# Redesigning a nanobody against a putative gamma-glutamylcyclotransferase

The target, a putative gamma-glutamylcyclotransferase from Gammaproteobacteria: MSNLFCYGTLMYKPLLRALLERDLSAEPATLEGYACFAIRSAAYPGIVAAEGNRVSGLLVRDIPPGAWLGLDRYEGEFYRRETVAVVLADDSEVEASTYVMRPRFRSRLSQRAWQYGPEAERYAAAQCEALLQRKGR

The starting nanobody: QVQLVESGGGLVQPGGSLRLSCAASGSISIFVVMGWYRQAPGEQRESVASMLSFGGAKYADSVKGRFTISRDNAKNTVALQMNSLKPEDTAVYYCHALRLGPGSEENYWGQGTQVTVSS

Modelled complex:
Amino acid sequence: MSNLFCYGTLMYKPLLRALLERDLSAEPATLEGYACFAIRSAAYPGIVAAEGNRVSGLLVRDIPPGAWLGLDRYEGEFYRRETVAVVLADDSEVEASTYVMRPRFRSRLSQRAWQYGPEAERYAAAQCEALLQRKGR
Amino acid sequence: QVQLVESGGGLVQPGGSLRLSCAASGSISIFVVMGWYRQAPGEQRESVASMLSFGGAKYADSVKGRFTISRDNAKNTVALQMNSLKPEDTAVYYCHALRLGPGSEENYWGQGTQVTVSS
């Protein structure tokens, strides 16, 4: 079992639950040493290593070993999974995996800082509905 | 270019069994859902079974208890074990897959494999 740090579309808990078919608990967490940028023309972001910056997100505990296959497939080619330390509200550090923009795709990032909001939520909700319906067209 | 390749169809007597398999051809498999649909002559294509890359299977009521979907995560393939086959299971069976993620919502279909249940 290992932990996940979410900062993008997976912050929409119904999507994460649909991908994993489990109830999971989440709590606020901060990833230091990374910055979150908008991807041009997209509702989803990327993070890159950036000294002096930080990313707000959620820590989700105890992801089953087999579930990482589904998460990796969902995140796809833009990201790679990395092990990081995140800081909780009580200042404790917790090891987690997160999805970092691959160097090959960094040119898709704009200069605009990105925050999870209504547009990202609508995008994640549409993806969640497609997944729950097991779309077959 | 990703294509789905079915195998395992054929002719079988009522009460018999068949195992269908579906794999992505090409360089990678990227699907969060794989599953099976079927279409009998004169009928609409219907969902039979589907499976997430991790976790649950869903089944049409008409096949529950007789059909089992399973996956091989190492090969990124999905199989359909069909037991206690009935004449009404006669159809072309299509593999289906869903690619879903940031920037992607894509549905893929195989060409189909015939299953015939007849005396």
């Amino acid at each position: 079992m290992s932990n996940l740090f979410c900062y993008g579309t997976l912050m929409y808990k119904p999507l994460l639950r649909a991908l994993l078919e489990r109830d999971l608990s989440a709590e606020p967490a901060t990833l230091e040493g990374y910055a979150c940028f908008a991807i041009r023309s997209a509702a989803y972001p990327g993070i890159v290593a950036a000294e002096g910056n930080r990313v707000s997100g959620l820590l989700v505990r105890d992801i089953p070993p087999g579930a990482w296959l589904g998460l990796d497939r969902y995140e796809g080619e833009f990201y790679r999974r990395e092990t990081v330390a995140v800081v909780l509200a009580d200042d404790s550090e917790v090891e987690a995996s997160t999805y970092v923009m691959r160097p090959r795709f960094r040119s898709r990032l704009s200069q605009r800082a990105w925050q999870y909001g209504p547009e990202a939520e609508r995008y994640a909700a549409a993806q969640c509905e497609a997944l729950l319906q097991r779309k077959g067209r | 270019q990703v294509q789905l390749v079915e195998s395992g169809g054929g002719l079988v007597q009522p009460g018999g069994s068949l195992r269908l398999s579906c794999a992505a051809s090409g360089s990678i498999s990227i699907f969060v859902v794989m599953g099976w649909y079927r279409q009998a002559p004169g009928e609409q294509r219907e969902s039979v079974a589907s499976m997430l890359s991790f976790g649950g299977a869903k089944y049409a009521d008409s096949v529950k208890g007789r059909f089992t979907i399973s996956r091989d995560n190492a090969k990124n393939t999905v199989a359909l074990q069909m037991n206690s086959l009935k004449p009404e299971d006669t159809a072309v069976y299509y593999c289906h897959a869903l690619r879903l993620g940031p920037g992607s919502e894509e549905n893929y279909w195989g060409q189909g494999t015939q299953v015939t249940v007849s005396s």

The site is largely helical. The nanobody's CDR1 lies against target Arg73 and Tyr74, CDR2 reaches target Glu21, and CDR3 meets the helix running from target Tyr123 to Leu131. Numbering is sequential along each chain, with no antibody scheme, and every swap is in the nanobody. All structures are computed, as is every verdict on whether a swap helps, hurts or leaves binding alone; nothing is measured.

Step 1. Leu52Arg + Ser104Tyr is predicted to bind better than the start. In CDR2, Leu52 only rested against target Glu21 and Leu131, whereas arginine answers the glutamate's charge with a salt bridge. In CDR3, Tyr104 keeps the backbone hydrogen bond to target Gln127, while its side chain reaches Glu77 and Phe78 and hydrogen-bonds to the former. Either gain could outweigh the lost backbone bond from nanobody Phe31 to target Arg73. Both swaps are carried forward.

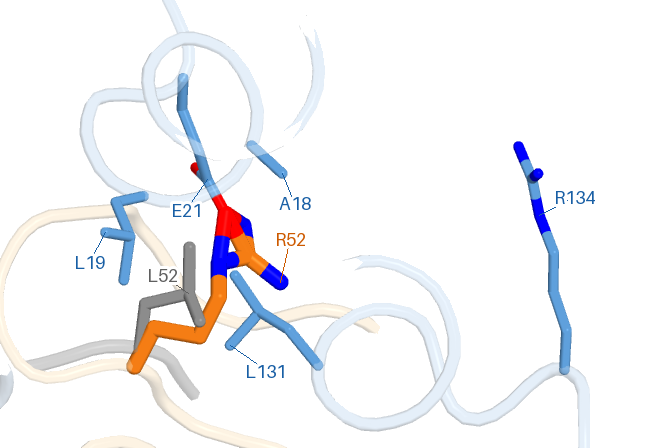
Leu52Arg near target Ala18, Glu21 and Leu131, with the old side chain gray, the new one orange and target residues blue. In every panel, a dashed line is a polar contact in that particular model; the text counts only contacts that most of the models share.

Step 2. Val33Leu + Gly56Ser makes the nanobody more likely to bind, by the model. Val33 in CDR1 only grazed target Leu131, and the longer leucine settles against Gln133. In CDR2, Gly56 hardly met target Glu21, but serine brings a hydroxyl, a good partner for a carboxylate, and forms a hydrogen bond. The pair joins the best design so far, with no way to divide the credit.

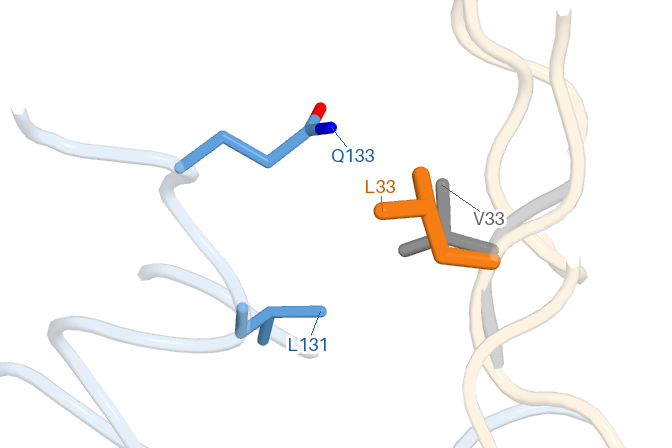
Val33Leu beside target Leu131 and Gln133.

Step 3. Arg52Trp + Gly103Phe is predicted to bind far worse, and no reliable complex emerges. Arg52 had both its salt bridge to target Glu21 and a hydrogen bond to the backbone of Ala18. Tryptophan cannot supply the charge, which is one plausible cause. The ring replacing Gly103, whose backbone bonded to target Tyr123, may also fit poorly. Neither swap stays.

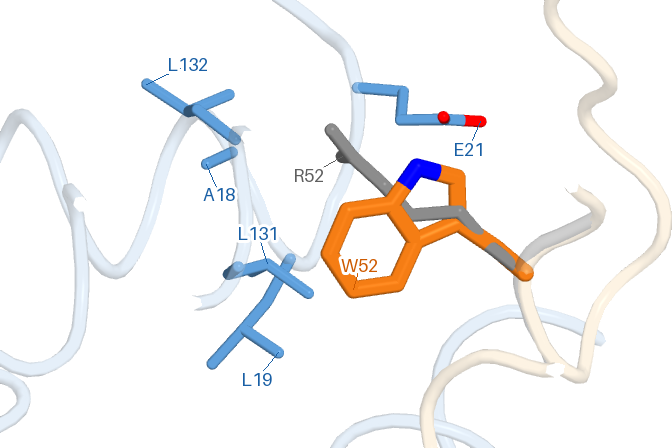
Arg52Trp laid onto the earlier design's pose, near target Ala18, Glu21 and Leu131.

Step 4. With Ser29Ala + Gly103Thr, the model finds binding much less likely and cannot place the nanobody with confidence. Both original residues bonded through their backbones, Ser29 to target Arg73 and Gly103 to target Tyr123. Threonine branches right next to the backbone and might distort CDR3, but the old contacts do not settle which swap is responsible. Both are dropped.

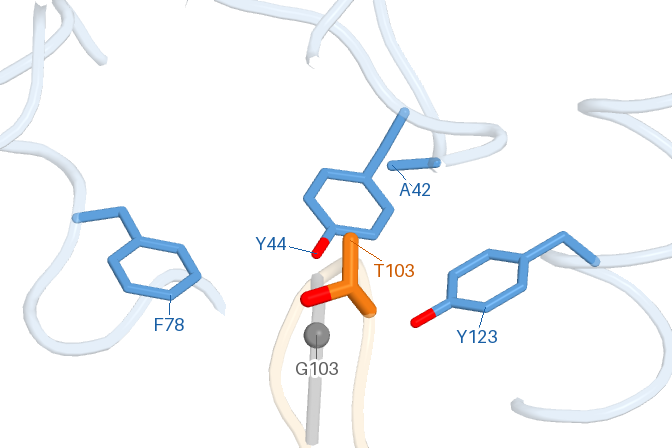
Gly103Thr laid onto the earlier design's pose, among target Ala42, Tyr44, Phe78 and Tyr123.

Step 5. Ser53Thr + Leu100Ile leaves predicted binding about the same. Thr53 in CDR2 loses serine's hydrogen bond to target Arg73 but lies against Leu69, Gly70 and Arg73. Ile100 touches the same target residues as leucine did, Tyr74, Gln127 and Leu131, as suits a similarly sized nonpolar side chain. Small gains and losses elsewhere seem to cancel, and the best design so far is unchanged.

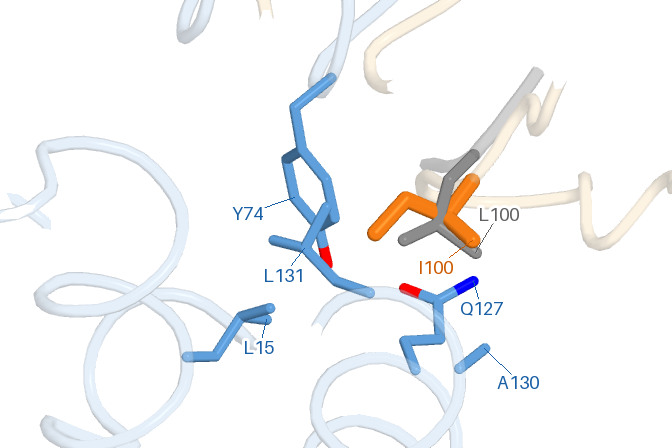
Leu100Ile beside target Tyr74, Gln127 and Leu131.

Step 6. Predicted binding is far worse for Gly103Asn + Tyr104Gly, which has no dependable pose. Removing the tyrosine takes away its contacts with target Glu77 and Phe78 and probably loosens the loop. Asparagine, meanwhile, puts a polar group into a largely aromatic part of the target. Either could be costly, and the pair is discarded.

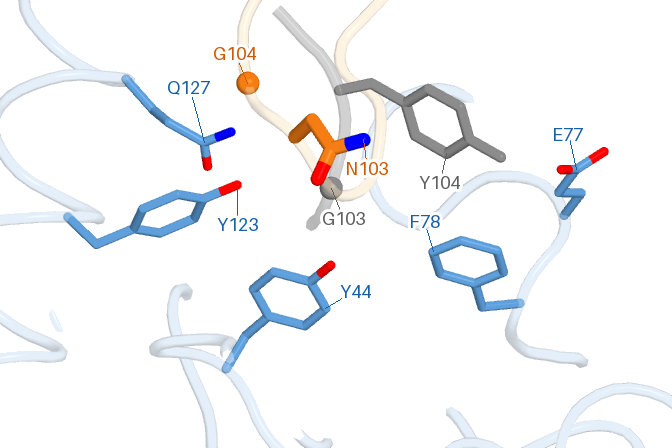
Tyr104Gly and Gly103Asn laid onto the earlier design's pose, near target Glu77, Phe78 and Tyr123.

Step 7. Leu100Tyr + Glu105Ile is much less likely to bind, by the model, which offers no convincing arrangement of the chains. Leu100 sat between target Tyr74, Gln127 and Leu131, a space that may be too tight for tyrosine. Glu105 only leaned on target Ala130, so its contacts give little reason to blame the isoleucine, though they cannot clear it. Neither is kept.

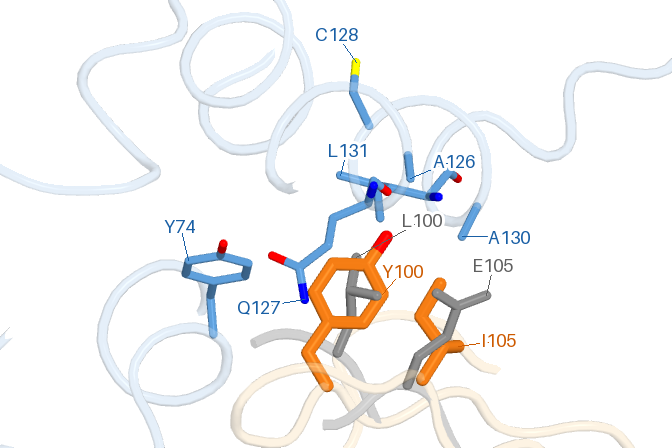
Leu100Tyr and Glu105Ile laid onto the earlier design's pose, near target Tyr74, Gln127, Ala130 and Leu131.

Step 8. Gly103Leu + Glu105Phe is predicted to bind better. Leu103 gives up glycine's backbone bond to target Tyr123 but nestles against the nonpolar Ile39 and Phe78. Where glutamate met only target Ala130, Phe105 spreads along the helix over Tyr123, Ala126, Gln127 and Ala130. Elsewhere, nanobody Ser47 gains a hydrogen bond to target Gln133, while nanobody Val32 leaves target Arg73 and Tyr74.
Burying more nonpolar surface is the likely benefit, and position 103 evidently can take a side chain, at least in this pairing. This becomes the best design so far.

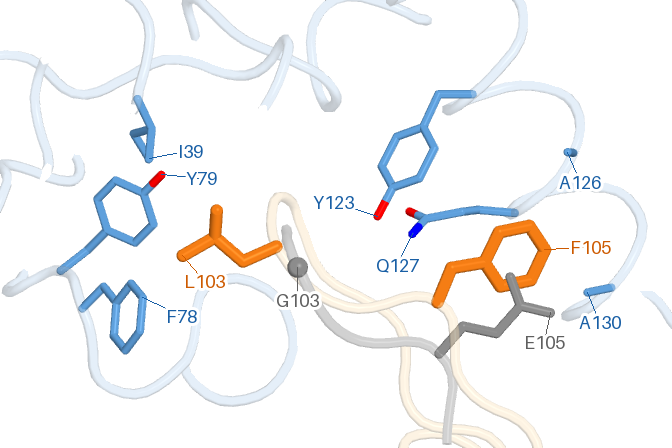
Glu105Phe and Gly103Leu against target Ile39, Phe78, Tyr123, Ala126, Gln127 and Ala130.

Step 9. The model sees little difference with Ser53Leu + Leu100Ile. Leu53 still touches target Arg73, though it has no hydroxyl for a hydrogen bond, and Ile100 again keeps leucine's partners. Together with step 5, this suggests that the Ser53 bond is dispensable and that either isomer fits at 100. The swaps are not adopted.

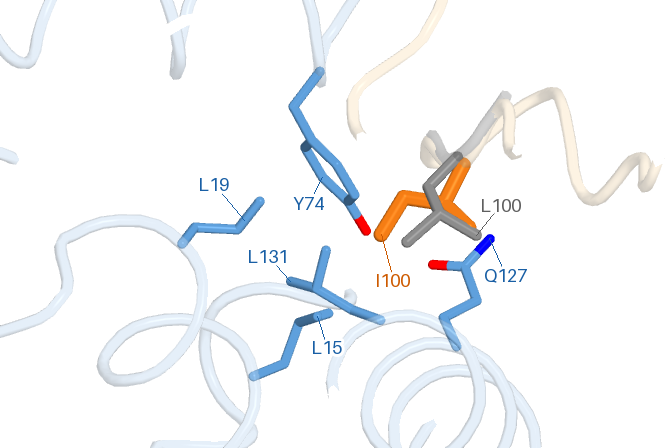
Leu100Ile among target Leu15, Tyr74, Gln127 and Leu131.

Step 10. Ala57Thr + Leu100Ile is predicted to bind far worse, with no trustworthy pose. Isoleucine at 100 has been tolerated twice, so suspicion falls on the threonine. Yet Ala57 in CDR2 had no consistent contact with the target, leaving the result unexplained by the interface; an effect on loop shape is only a guess. The pair is set aside.

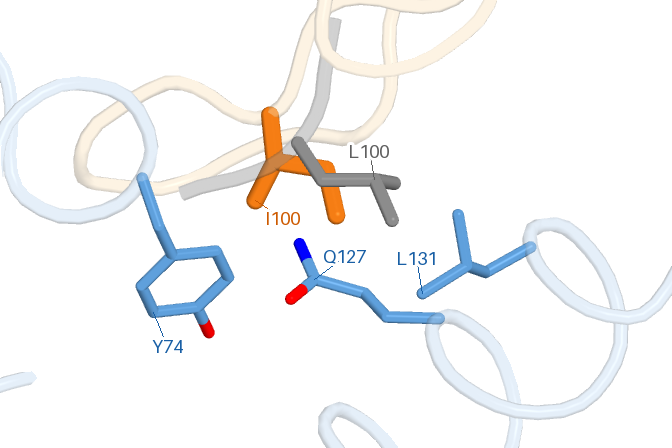
Leu100Ile laid onto the earlier design's pose, beside target Tyr74, Gln127 and Leu131.

Step 11. For Leu100Arg + Gly101Arg, the modelled chance of binding falls sharply and no firm pose is found. Leu100 occupied a mostly nonpolar spot by target Tyr74 and Leu131, while Gly101 lay close enough to bond its backbone to target Tyr123 and Gln127. Long, charged side chains probably crowd this stretch and are costly to bury. Both are dropped.

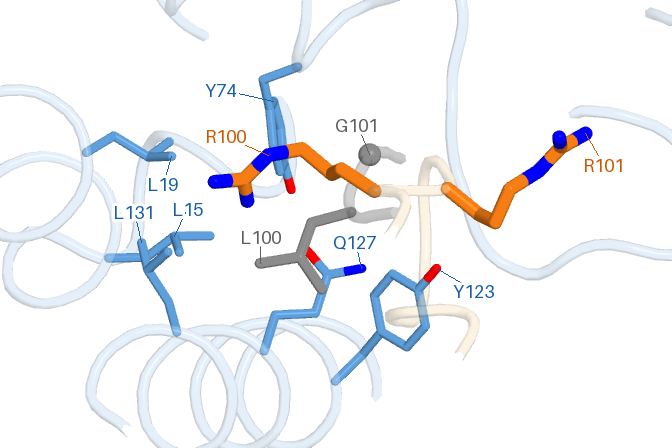
Leu100Arg and Gly101Arg laid onto the earlier design's pose, near target Tyr74, Tyr123, Gln127 and Leu131.

Step 12. Leu98Phe + Leu100Asn is predicted to bind worse, and the nanobody docks differently. Phe98 exchanges leucine's contact with target Ala130 for Ala26, Pro28 and Leu58. Asn100 leaves the spot by target Tyr74 to touch Ser25 and bond to the backbone of Ala26. The move suggests that a larger residue at 98, a polar one at 100, or both suit the original site poorly. The best design so far stands.

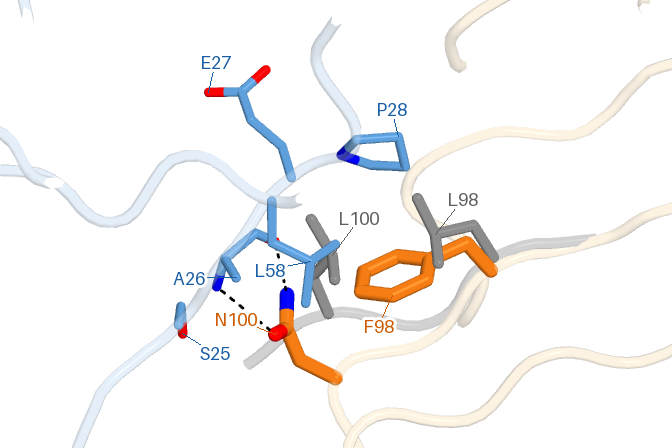
Leu100Asn and Leu98Phe with the old binder laid onto the new pose, near target Ser25, Ala26, Pro28 and Leu58.

Step 13. Ser56Asp + Leu98Ile is far less likely to bind, by the model, and its placement is uncertain. Ser56 hydrogen-bonded to target Glu21, so aspartate would set one negative charge beside another. Repulsion is a natural inference, although isoleucine's different branching could also upset the fit of position 98 against target Ala130. Neither swap is retained.

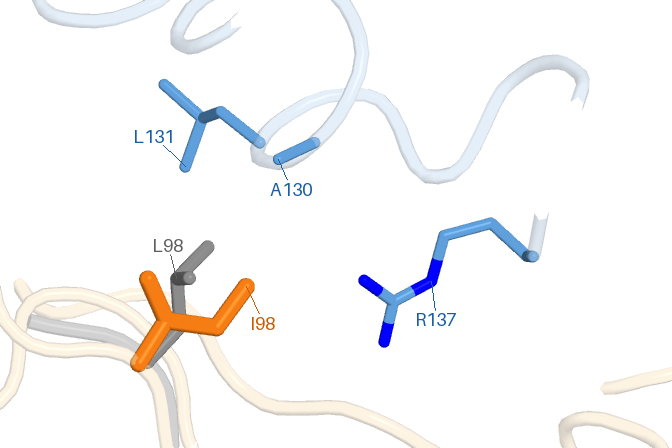
Leu98Ile laid onto the earlier design's pose, near target Ala130, Leu131 and Arg137.

Step 14. Ser29Trp + Leu100Tyr is also predicted to bind far worse, without a credible complex. Tyrosine at 100 has now appeared in two such designs, consistent with too little room between target Tyr74 and Leu131. But bulky tryptophan could equally disturb the backbone bond from position 29 to target Arg73. Both are left behind.

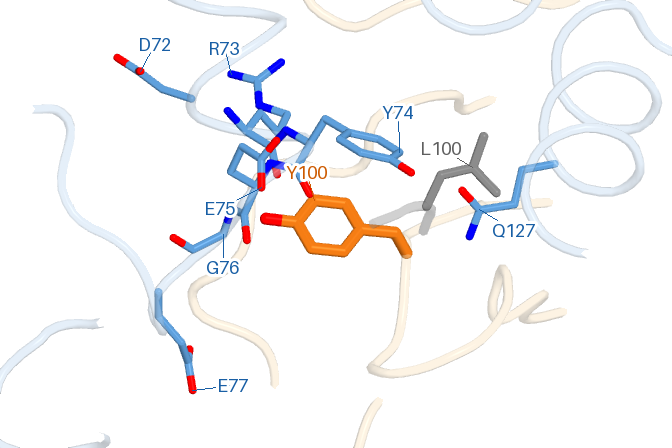
Leu100Tyr laid onto the earlier design's pose, near target Arg73, Tyr74, Glu75 and Gln127.

Step 15. The model rates Gly101Tyr + Asn107Leu much less likely to bind and settles on no clear pose. Asn107 in CDR3 had no lasting target contact, so the glycine is the likelier loss. As in step 11, a large side chain may keep that backbone from reaching target Tyr123 and Gln127. The pair is not kept.

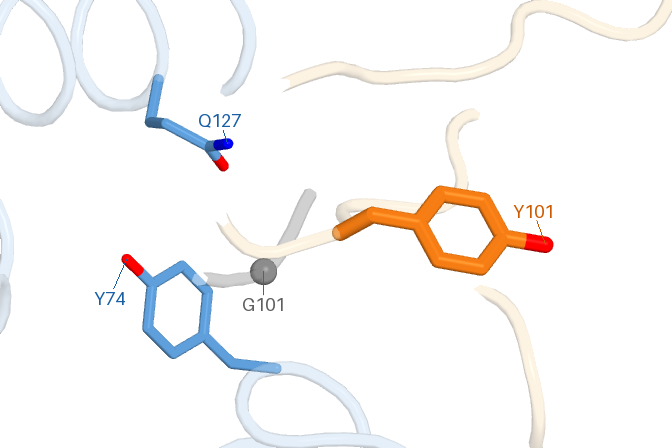
Gly101Tyr beside target Tyr74 and Gln127.

Step 16. Leu33Asp + Arg52Lys is predicted to bind far worse. Asp33 loses leucine's contact with target Gln133 and only brushes Leu131. Lys52 preserves the salt bridge to target Glu21, but lacks arginine's bond to the Ala18 backbone and sits near the like-charged target Arg134. Nanobody Ser47 and Ser50 also lose their hydrogen bonds to target Gln133. A new salt bridge from nanobody Arg99 to target Glu77 apparently cannot compensate, and both swaps are dropped.

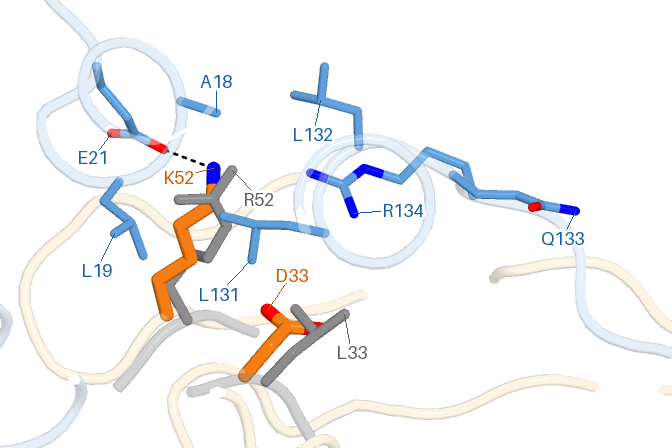
Arg52Lys and Leu33Asp near target Ala18, Glu21, Leu131, Gln133 and Arg134.

The best design overall comes from step 8 and carries Val33Leu + Leu52Arg + Gly56Ser + Gly103Leu + Ser104Tyr + Glu105Phe. It is predicted to bind far better than the start, with a confidently modelled interface.

Its sequence: QVQLVESGGGLVQPGGSLRLSCAASGSISIFVLMGWYRQAPGEQRESVASMRSFGSAKYADSVKGRFTISRDNAKNTVALQMNSLKPEDTAVYYCHALRLGPLYFENYWGQGTQVTVSS

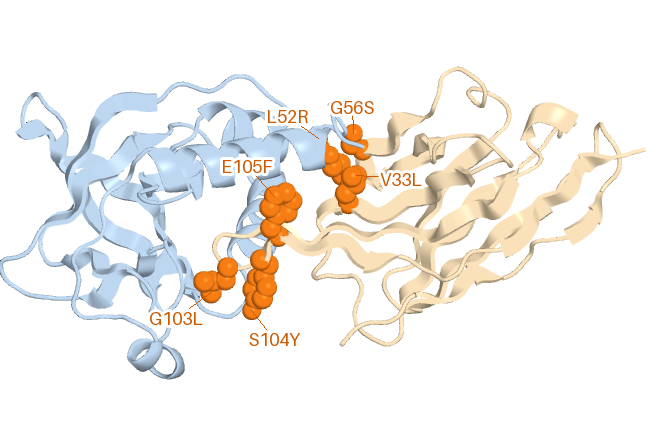
The whole final complex, with the target pale blue, the nanobody pale orange and side chains that differ from the start as orange spheres.

What does this target want? The predictions favor a largely nonpolar CDR3: leucine or isoleucine at 100 against target Tyr74 and Leu131, glycine at 101 with its backbone bonded to target Tyr123 and Gln127, and Pro102 against target Tyr74, Glu75 and Tyr79. Leu103 covers target Ile39 and Phe78, while Phe105 and Leu98 lie on the helix around target Ala130. Tyr104 belongs to the favored set too, though only its backbone bond to target Gln127 persists in the final model.

Around target Glu21, the predictions favor complementary polar groups: arginine at nanobody position 52 and a neutral hydroxyl at 56. Nanobody Leu33, Ser47 and Ser50 hold target Gln133, and position 53 is comparatively forgiving.

They disfavor aromatic, polar or charged residues at 100, large side chains at 101, acids at 33 or 56, and replacing Arg52. Designs with altered residues at 29, 57 or 98 also fared poorly. Since all swaps came in pairs, each of these warnings is an inference about a single position.